The binder covered a largely helical surface of the lactose-specific EIIA component of the Vagococcus PTS system, running from a loop, across a polar stretch, to a patch of methionines and phenylalanines.

Target sequence: MDQQMQAFQIIAKAGDAFSKQMEAISLAGDNQFEKAEELLESAKEDLNAAHQVQTDILTAEAQGTPMETTPIIVHAQDHLTKAMMGDFFVREQIKLYKRIEKLENK

Starting minibinder, 70 residues: MSELAREAAEGVREAARLIRESDDPDEKKRIFMKAYNRLQPQLGEARARGNLKDILRINRGFQVLYQALN

Modelled complex:
């Protein structure tokens, strides 16, 4: 598979993960924590798939196929990084929503 | 490798080492956030210069930080 197609796969998978992360925040804001966590697990599967495509590119480079330094490859990396940071920040934000829900139910 | 990318990579490697050595989850998060906050303006500078290789390398730095935390 050429690197342009790999970049599109990363963008698609990371984008799906990020969209699920944003929906999970909305669900958690409505105290739907079980649904939010299920969606985050599905987002993690998409994120892991995107990361695997990146790993395949790096493996091919180690075997002699250089990584292309092109705008589409850079854009794909931006999406992957955003989804990775999203996983961390959204999980922290959901913990905050859980604390707020407990305070509201006192 | 540019000086910007070398500085970013060195900072990431040190932060990742400290995260992995820590036994305290809150300390791991503090180290992660400090490194993230340092790396963000370095990414911004690489973007302002239009240096595609530096942008790639710095994005890998964020990925390394995420993996060290997880």
């Amino acid at each position: 598979m050429d690197q342009q197609m790999q970049a599109f796969q990363i963008i698609a998978k990371a984008g799906d993960a990020f969209s699920k992360q944003m929906e999970a925040i909305s669900l958690a804001g409505d105290n739907q924590f079980e649904k939010a966590e299920e969606l985050l697990e599905s987002a993690k599967e998409d994120l892991n798939a995107a990361h695997q495509v990146q790993t395949d590119i790096l493996t091919a480079e180690a075997q002699g196929t250089p990584m292309e330094t092109t705008p589409i490859i850079v854009h794909a990396q931006d999406h992957l990084t955003k989804a990775m940071m999203g996983d961390f920040f959204v999980r922290e934000q959901i913990k905050l929503y859980k604390r707020i829900e407990k305070l509201e139910n006192k | 490798m540019s000086e910007l990318a070398r500085e970013a990579a060195e900072g990431v490697r040190e932060a990742a080492r400290l995260i992995r050595e820590s036994d305290d989850p809150d300390e791991k998060k503090r180290i992660f956030m400090k490194a993230y906050n340092r790396l963000q303006p370095q990414l911004g500078e690489a973007r302002a210069r239009g240096n595609l290789k530096d942008i790639l390398r710095i994005n890998r730095g964020f990925q390394v930080l995420y993996q060290a935390l997880n």

All structures and effects on binding were computed, and none was tested by experiment.

Trial 1 changed the binder's glutamine 63 to serine. The glutamine, on helix 3, had hydrogen-bonded to target Gln77 and lain against Leu80 and Met84. The change seemed to hurt predicted binding. Serine kept only Met84, probably being too short to reach the others, and the starting design remained the parent.

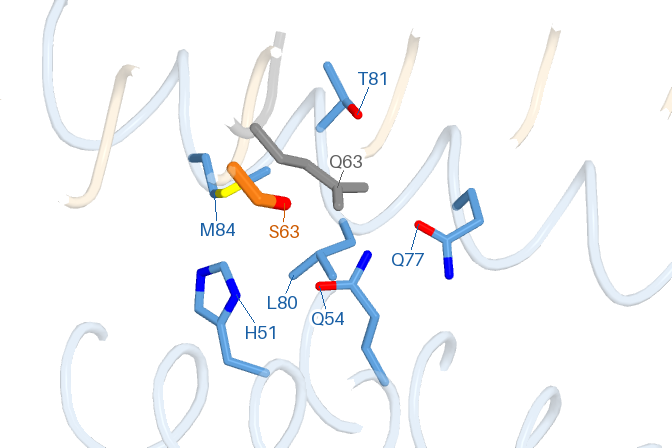
Glutamine 63 to serine near target Gln77, Leu80 and Met84, with the old side chain gray, the new orange and target residues blue. The close-ups each come from a single predicted structure, whose polar contacts are dashed; only those that persist from model to model count as bonds in the text.

Trial 2 changed lysine 53 to arginine, asparagine 59 to arginine and phenylalanine 62 to isoleucine. On the target, the lysine had touched Thr69, the asparagine Gln77, Asp78 and Thr81, and the phenylalanine Thr81 and Met85. Predicted binding deteriorated. Arg59 formed a salt bridge with target Asp78, but hydrophobic contacts elsewhere disappeared, perhaps outweighing it.

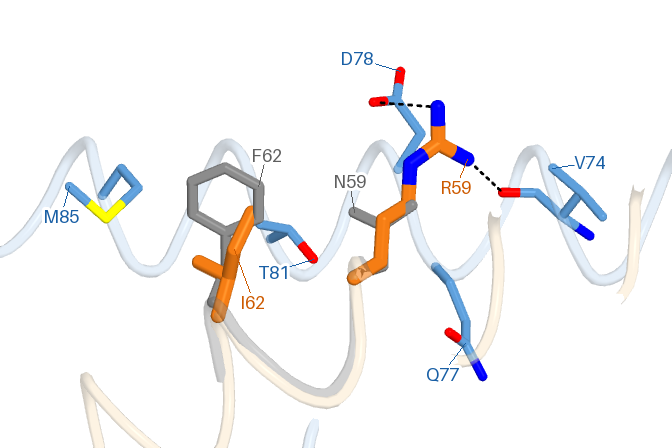
Asparagine 59 to arginine and phenylalanine 62 to isoleucine, near target Asp78 and Met85.

Trial 3 changed lysine 53 to glutamate, arginine 60 to isoleucine and leucine 69 to isoleucine. The lysine had met target Thr69 and the leucine Phe88, while the arginine grazed Leu58, Glu61 and Met67. With these in place, the modelled target was engaged better, and the variant became the parent. Ile69 kept target Phe88, while Glu53 and Ile60 made only glancing contact. New hydrogen bonds from binder Asn59 and Gln63 to target Thr81 may have helped.

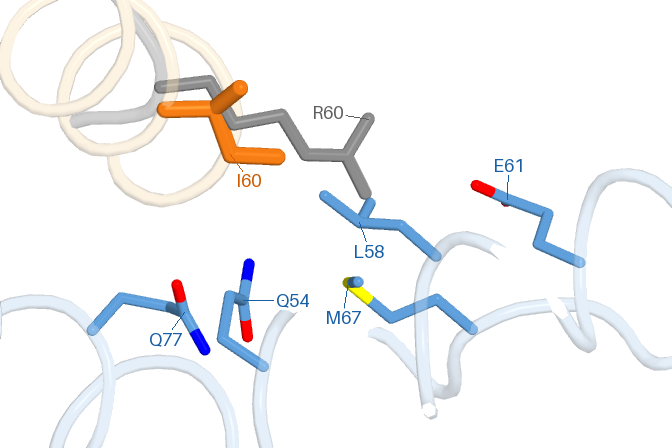
Arginine 60 to isoleucine, near target Gln54, Leu58 and Gln77.

Trial 4 changed leucine 52 to isoleucine, phenylalanine 62 to aspartate and glutamine 63 to alanine. The leucine had touched target Pro71 and Val74, and the other two the stretch from Gln77 to Met85. Under these substitutions, predicted affinity fell sharply. No reliable pose emerged, possibly because a charge replaced a packed ring while the glutamine's hydrogen bonds were removed.

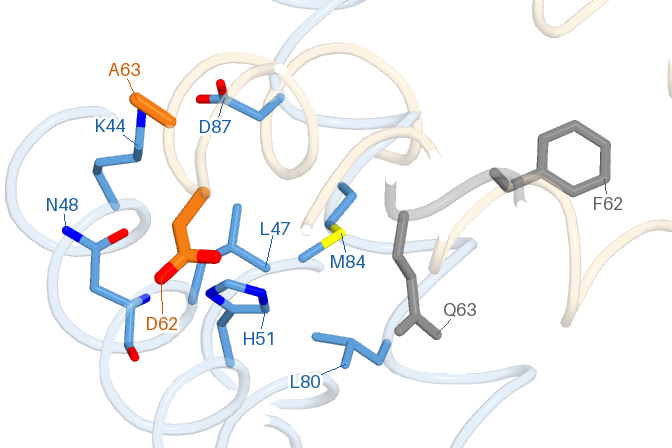
Glutamine 63 to alanine and phenylalanine 62 to aspartate, overlaid on the parent's pose near target Leu80 and Met84.

Trial 5 changed glutamine 42 to leucine, leucine 56 to isoleucine and asparagine 59 to histidine. The glutamine had no lasting partner, the leucine touched target Met67 and Gln77, and the asparagine hydrogen-bonded to Asp78 and Thr81. This variant was predicted to bind more tightly and became the parent. Ile56 added target Thr69, Ile73 and Val74, and His59 lay against Gln77, Asp78 and Thr81, suggesting a closer fit. Leu42 stayed out of contact.

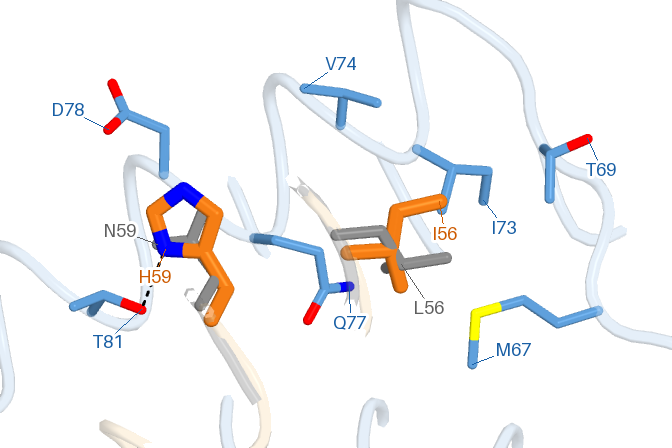
Leucine 56 to isoleucine and asparagine 59 to histidine, near target Val74, Gln77 and Thr81.

Trial 6 changed glutamate 10 to alanine, at a helix 1 position without persistent target contact. Checked in silico, it looked like a wash, and the parent stayed. Alanine found no partner either, which probably explained the indifference.

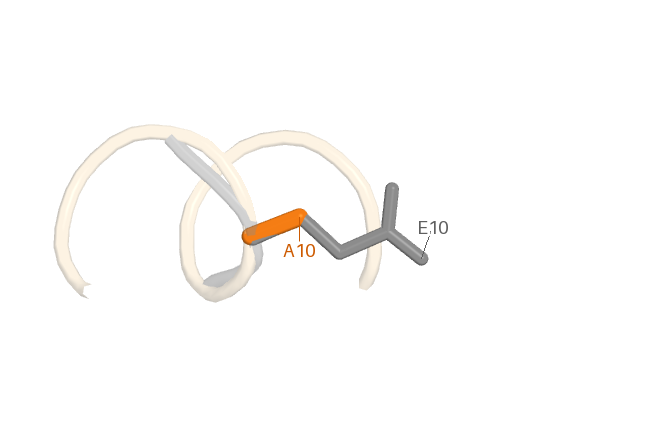
Glutamate 10 to alanine, with no target residue close enough to draw.

Trial 7 changed leucine 52 to glutamine, glutamate 53 to glutamine and histidine 59 to leucine. The first two had touched the target loop around Thr69, and the histidine had hydrogen-bonded to Thr81. The changes seemed to help predicted binding and were carried forward. Gln52 kept only target Val74, and Gln53 kept Thr69. Leu59 covered target Gln77, Asp78 and Thr81, with a backbone hydrogen bond to the threonine, suggesting that a nonpolar side chain could rest on these polar residues' carbon atoms.

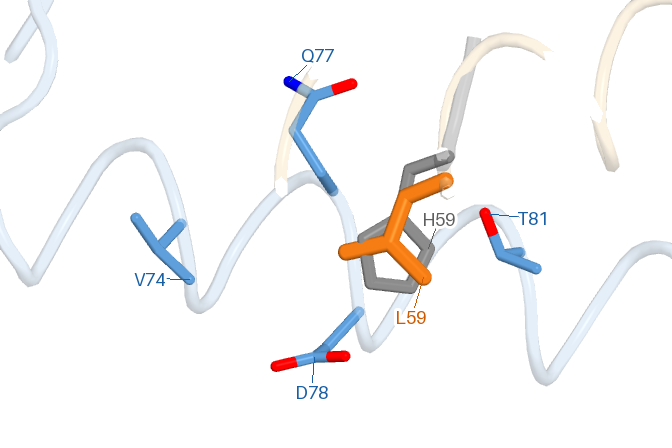
Histidine 59 to leucine, near target Gln77, Asp78 and Thr81.

Trial 8 changed glutamine 52 to valine, isoleucine 56 to phenylalanine and phenylalanine 62 to methionine. The first two had shared target Val74, and the ring had spanned Thr81 and Met85. Computed binding deteriorated greatly. Val52 added target Thr69, but Phe56 lost Val74 despite reaching Met67 and Ile73, and Met62 lost Met85. Extra loop contacts apparently could not replace those on the helix.

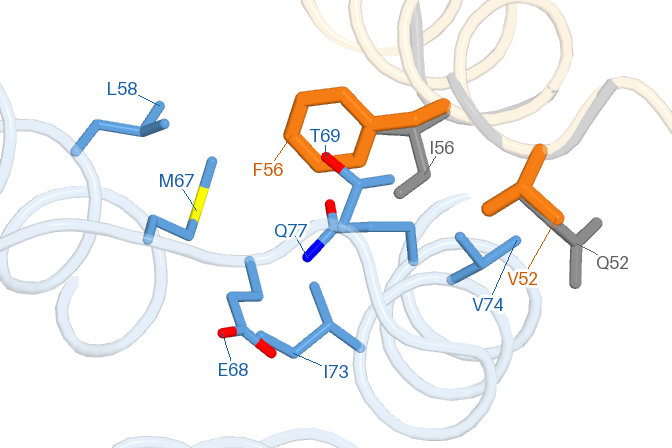
Isoleucine 56 to phenylalanine and glutamine 52 to valine, near target Thr69 and Val74.

Trial 9 changed glutamine 53 to glutamate, glutamine 63 to glutamate and tyrosine 66 to phenylalanine. Gln53 had touched target Thr69, Gln63 had hydrogen-bonded to target Gln54, Gln77 and Thr81, and Tyr66 to target Lys44 and Asp87. With these substitutions, predicted engagement was far worse than the parent's. The binder could not be placed reliably, perhaps because hydrogen-bond donors had been removed.

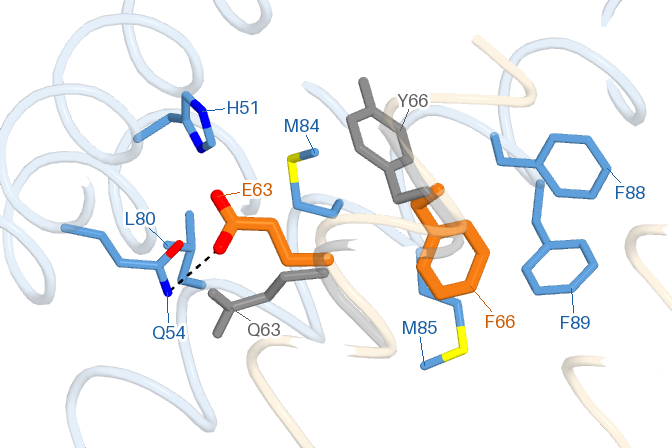
Glutamine 63 to glutamate and tyrosine 66 to phenylalanine, near target Gln54 and Met84.

Trial 10 changed phenylalanine 32 to leucine, arginine 47 to tyrosine and tyrosine 66 to isoleucine. On the target, the phenylalanine had covered Met85 and Phe88, the arginine paired with Asp78, and the tyrosine bonded to Lys44 and Asp87. Expected affinity dropped steeply, with no dependable pose. Losing two packed rings and a salt bridge was a plausible cause.

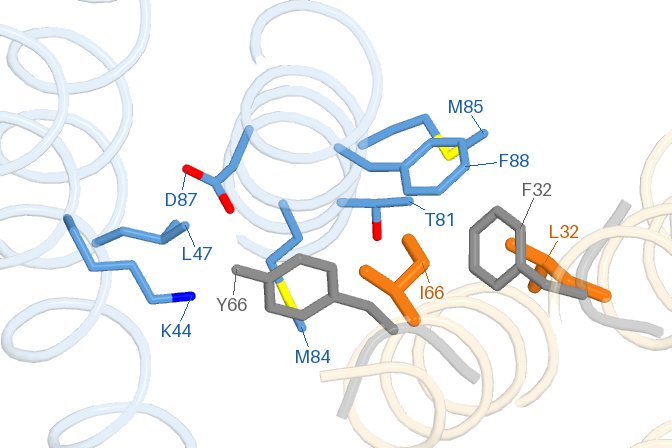
Tyrosine 66 to isoleucine and phenylalanine 32 to leucine, near target Met85, Asp87 and Phe88.

Trial 11 changed lysine 29 to arginine, isoleucine 56 to valine and tyrosine 66 to phenylalanine. Their target partners had included Glu92, Val74 and Asp87, respectively. The variant was predicted to bind far less tightly than the parent. Val56 kept the isoleucine's partners, but Arg29 lost the salt bridge to target Glu92, and Phe66, lacking a hydroxyl, lost target Lys44 and Asp87. Reduced packing by binder Phe32 and Met33 probably added to the cost.

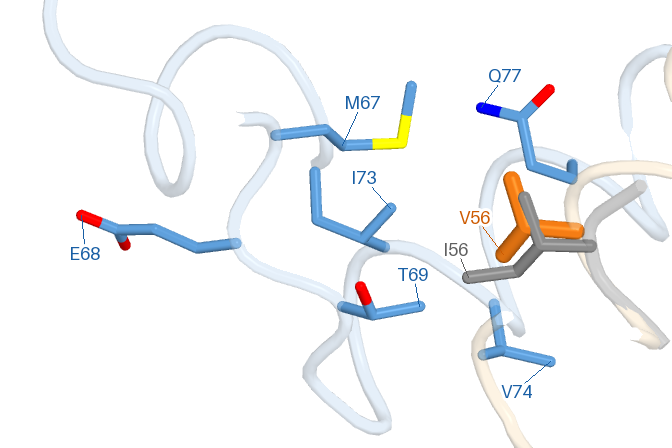
Isoleucine 56 to valine, near target Thr69, Val74 and Gln77.

Trial 12 changed phenylalanine 32 to isoleucine, isoleucine 56 to glutamate and tyrosine 66 to alanine. Both rings had touched target Met85, and the isoleucine Thr69, Val74 and Gln77. Checked in silico, this looked like a major downgrade. The pose was uncertain, but removing rings and putting charge beside a valine likely spoiled the packing.

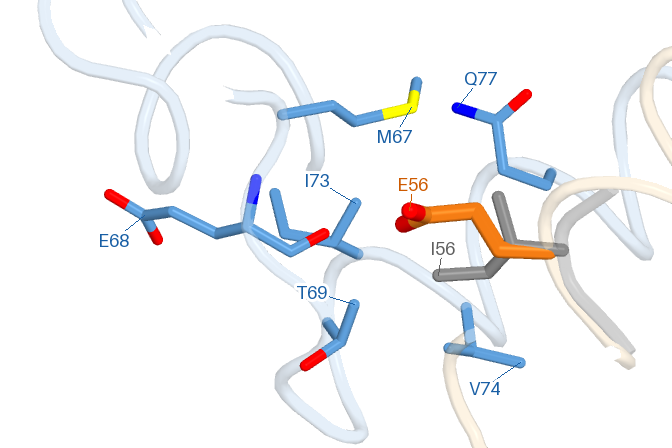
Isoleucine 56 to glutamate, near target Ile73, Val74 and Gln77.

Trial 13 changed tyrosine 36 to lysine, arginine 47 to glutamate and glutamine 67 to lysine. On the target, the tyrosine had met Met85 and Phe89, the arginine Asp78, and the glutamine His51. The changes seemed to hurt predicted binding badly, leaving no trustworthy pose. Glutamate may have repelled target Asp78, and lysine may have suited the hydrophobic patch poorly.

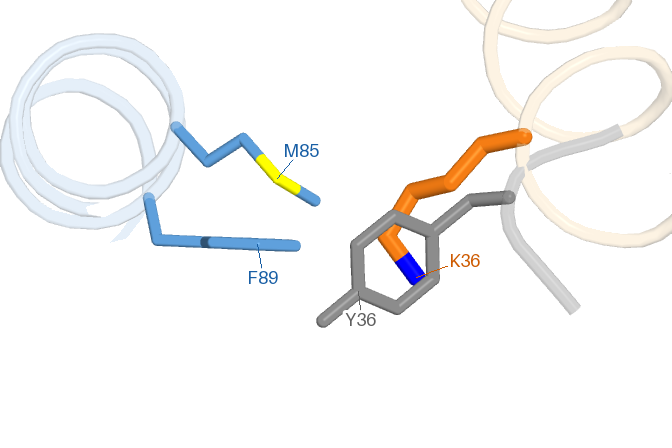
Tyrosine 36 to lysine, near target Met85 and Phe89.

Trial 14 changed glutamine 52 to asparagine. The glutamine had touched only target Val74. Predicted binding improved, and the variant became the parent. Asn52 kept that contact and hydrogen-bonded to the backbone of target Thr69, so the shorter side chain probably placed its amide better against the loop.

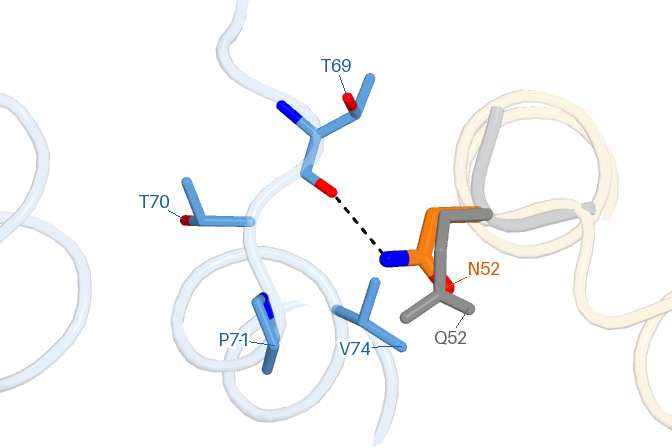
Glutamine 52 to asparagine, near target Thr69 and Val74.

Trial 15 changed glutamate 7 to isoleucine, glutamine 40 to glutamate and phenylalanine 62 to leucine. Only the phenylalanine had consistent target partners, Thr81 and Met85. With these in place, the modelled target was engaged far worse. Leu62 lost target Met85, the likeliest cause, although the other substitutions, still out of contact, could have acted indirectly.

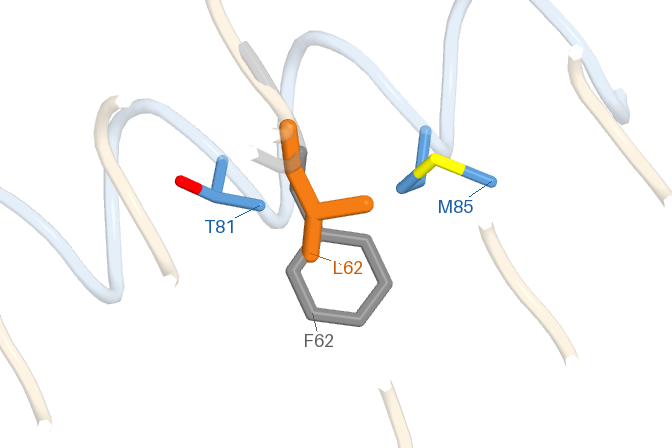
Phenylalanine 62 to leucine, near target Thr81 and Met85.

Trial 16 changed lysine 29 to glutamate, phenylalanine 62 to tyrosine and tyrosine 66 to tryptophan. The lysine had paired with target Glu92, the phenylalanine covered Thr81 and Met85, and the tyrosine bonded to Lys44 and Asp87. Computed affinity went down sharply. Glu29 paired with target Lys95 but sat near Glu92, Tyr62 kept the same partners, and Trp66 lost the hydrogen bond to target Lys44. Charge repulsion or added bulk may have been responsible.

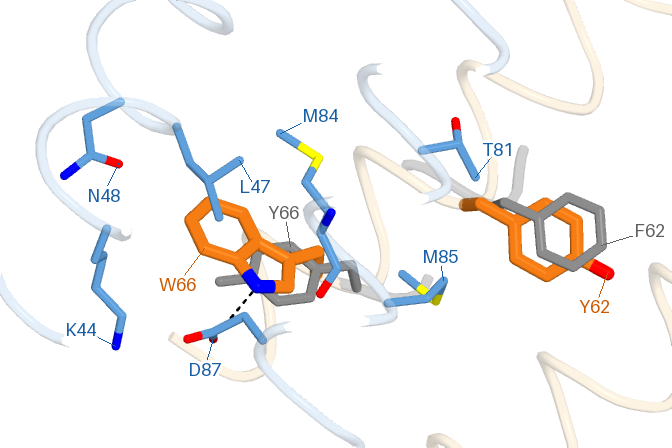
Tyrosine 66 to tryptophan and phenylalanine 62 to tyrosine, near target Lys44, Met85 and Asp87.

Trial 17 changed asparagine 52 to leucine, glutamine 53 to leucine and leucine 59 to isoleucine. Both amides had touched target Thr69, and the leucine Gln77, Asp78 and Thr81. The variant was predicted to bind far less tightly than the parent, and no pose was convincing. Earlier parents had accommodated Leu52, so losing the asparagine's hydrogen bond seemed an incomplete explanation.

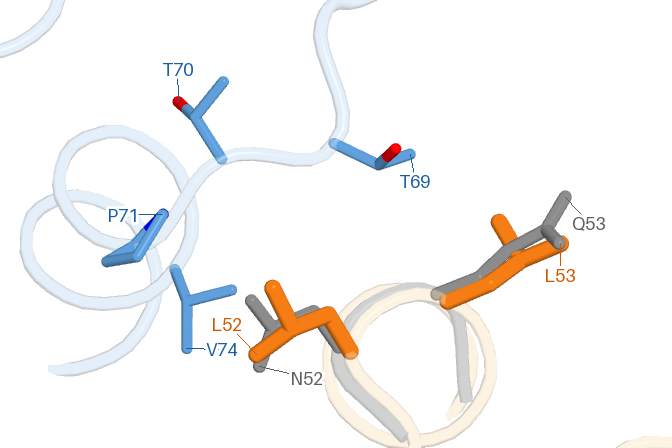
Asparagine 52 to leucine and glutamine 53 to leucine, near target Thr69 and Val74.

The best design came from trial 14, retained substitutions from trials 3, 5 and 7, and was predicted to bind far better than the start.

Final sequence: MSELAREAAEGVREAARLIRESDDPDEKKRIFMKAYNRLQPLLGEARARGNNQDIIRILIGFQVLYQAIN

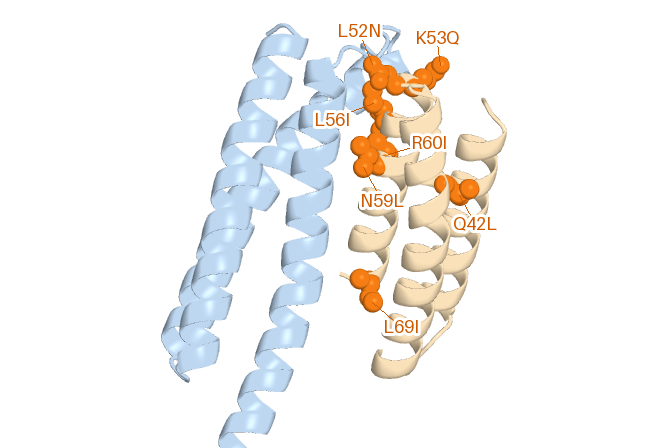
The final complex, target pale blue and binder pale orange, with side chains that differ from the start as orange spheres.

The predictions favored an interface carried mainly by binder helix 3. Single substitutions supported two amides: Asn52, bonding to the target's loop backbone, and Gln63, long enough to reach target Gln77. Grouped substitutions pointed less directly to aliphatic Ile56 and Leu59 along target Val74 to Thr81, Phe62 against target Met85, and Tyr66 bonding to target Lys44 and Asp87. On helix 2, the favored designs kept aromatic Phe32 and Tyr36 over the hydrophobic patch, with positive Lys29 and Arg47 opposite target Glu92 and Asp78. The predictions argued against placing acids opposite those acids, shortening Gln63, or replacing Phe62 or Tyr66. Every variant that altered either of those rings fared worse, though each also carried other substitutions.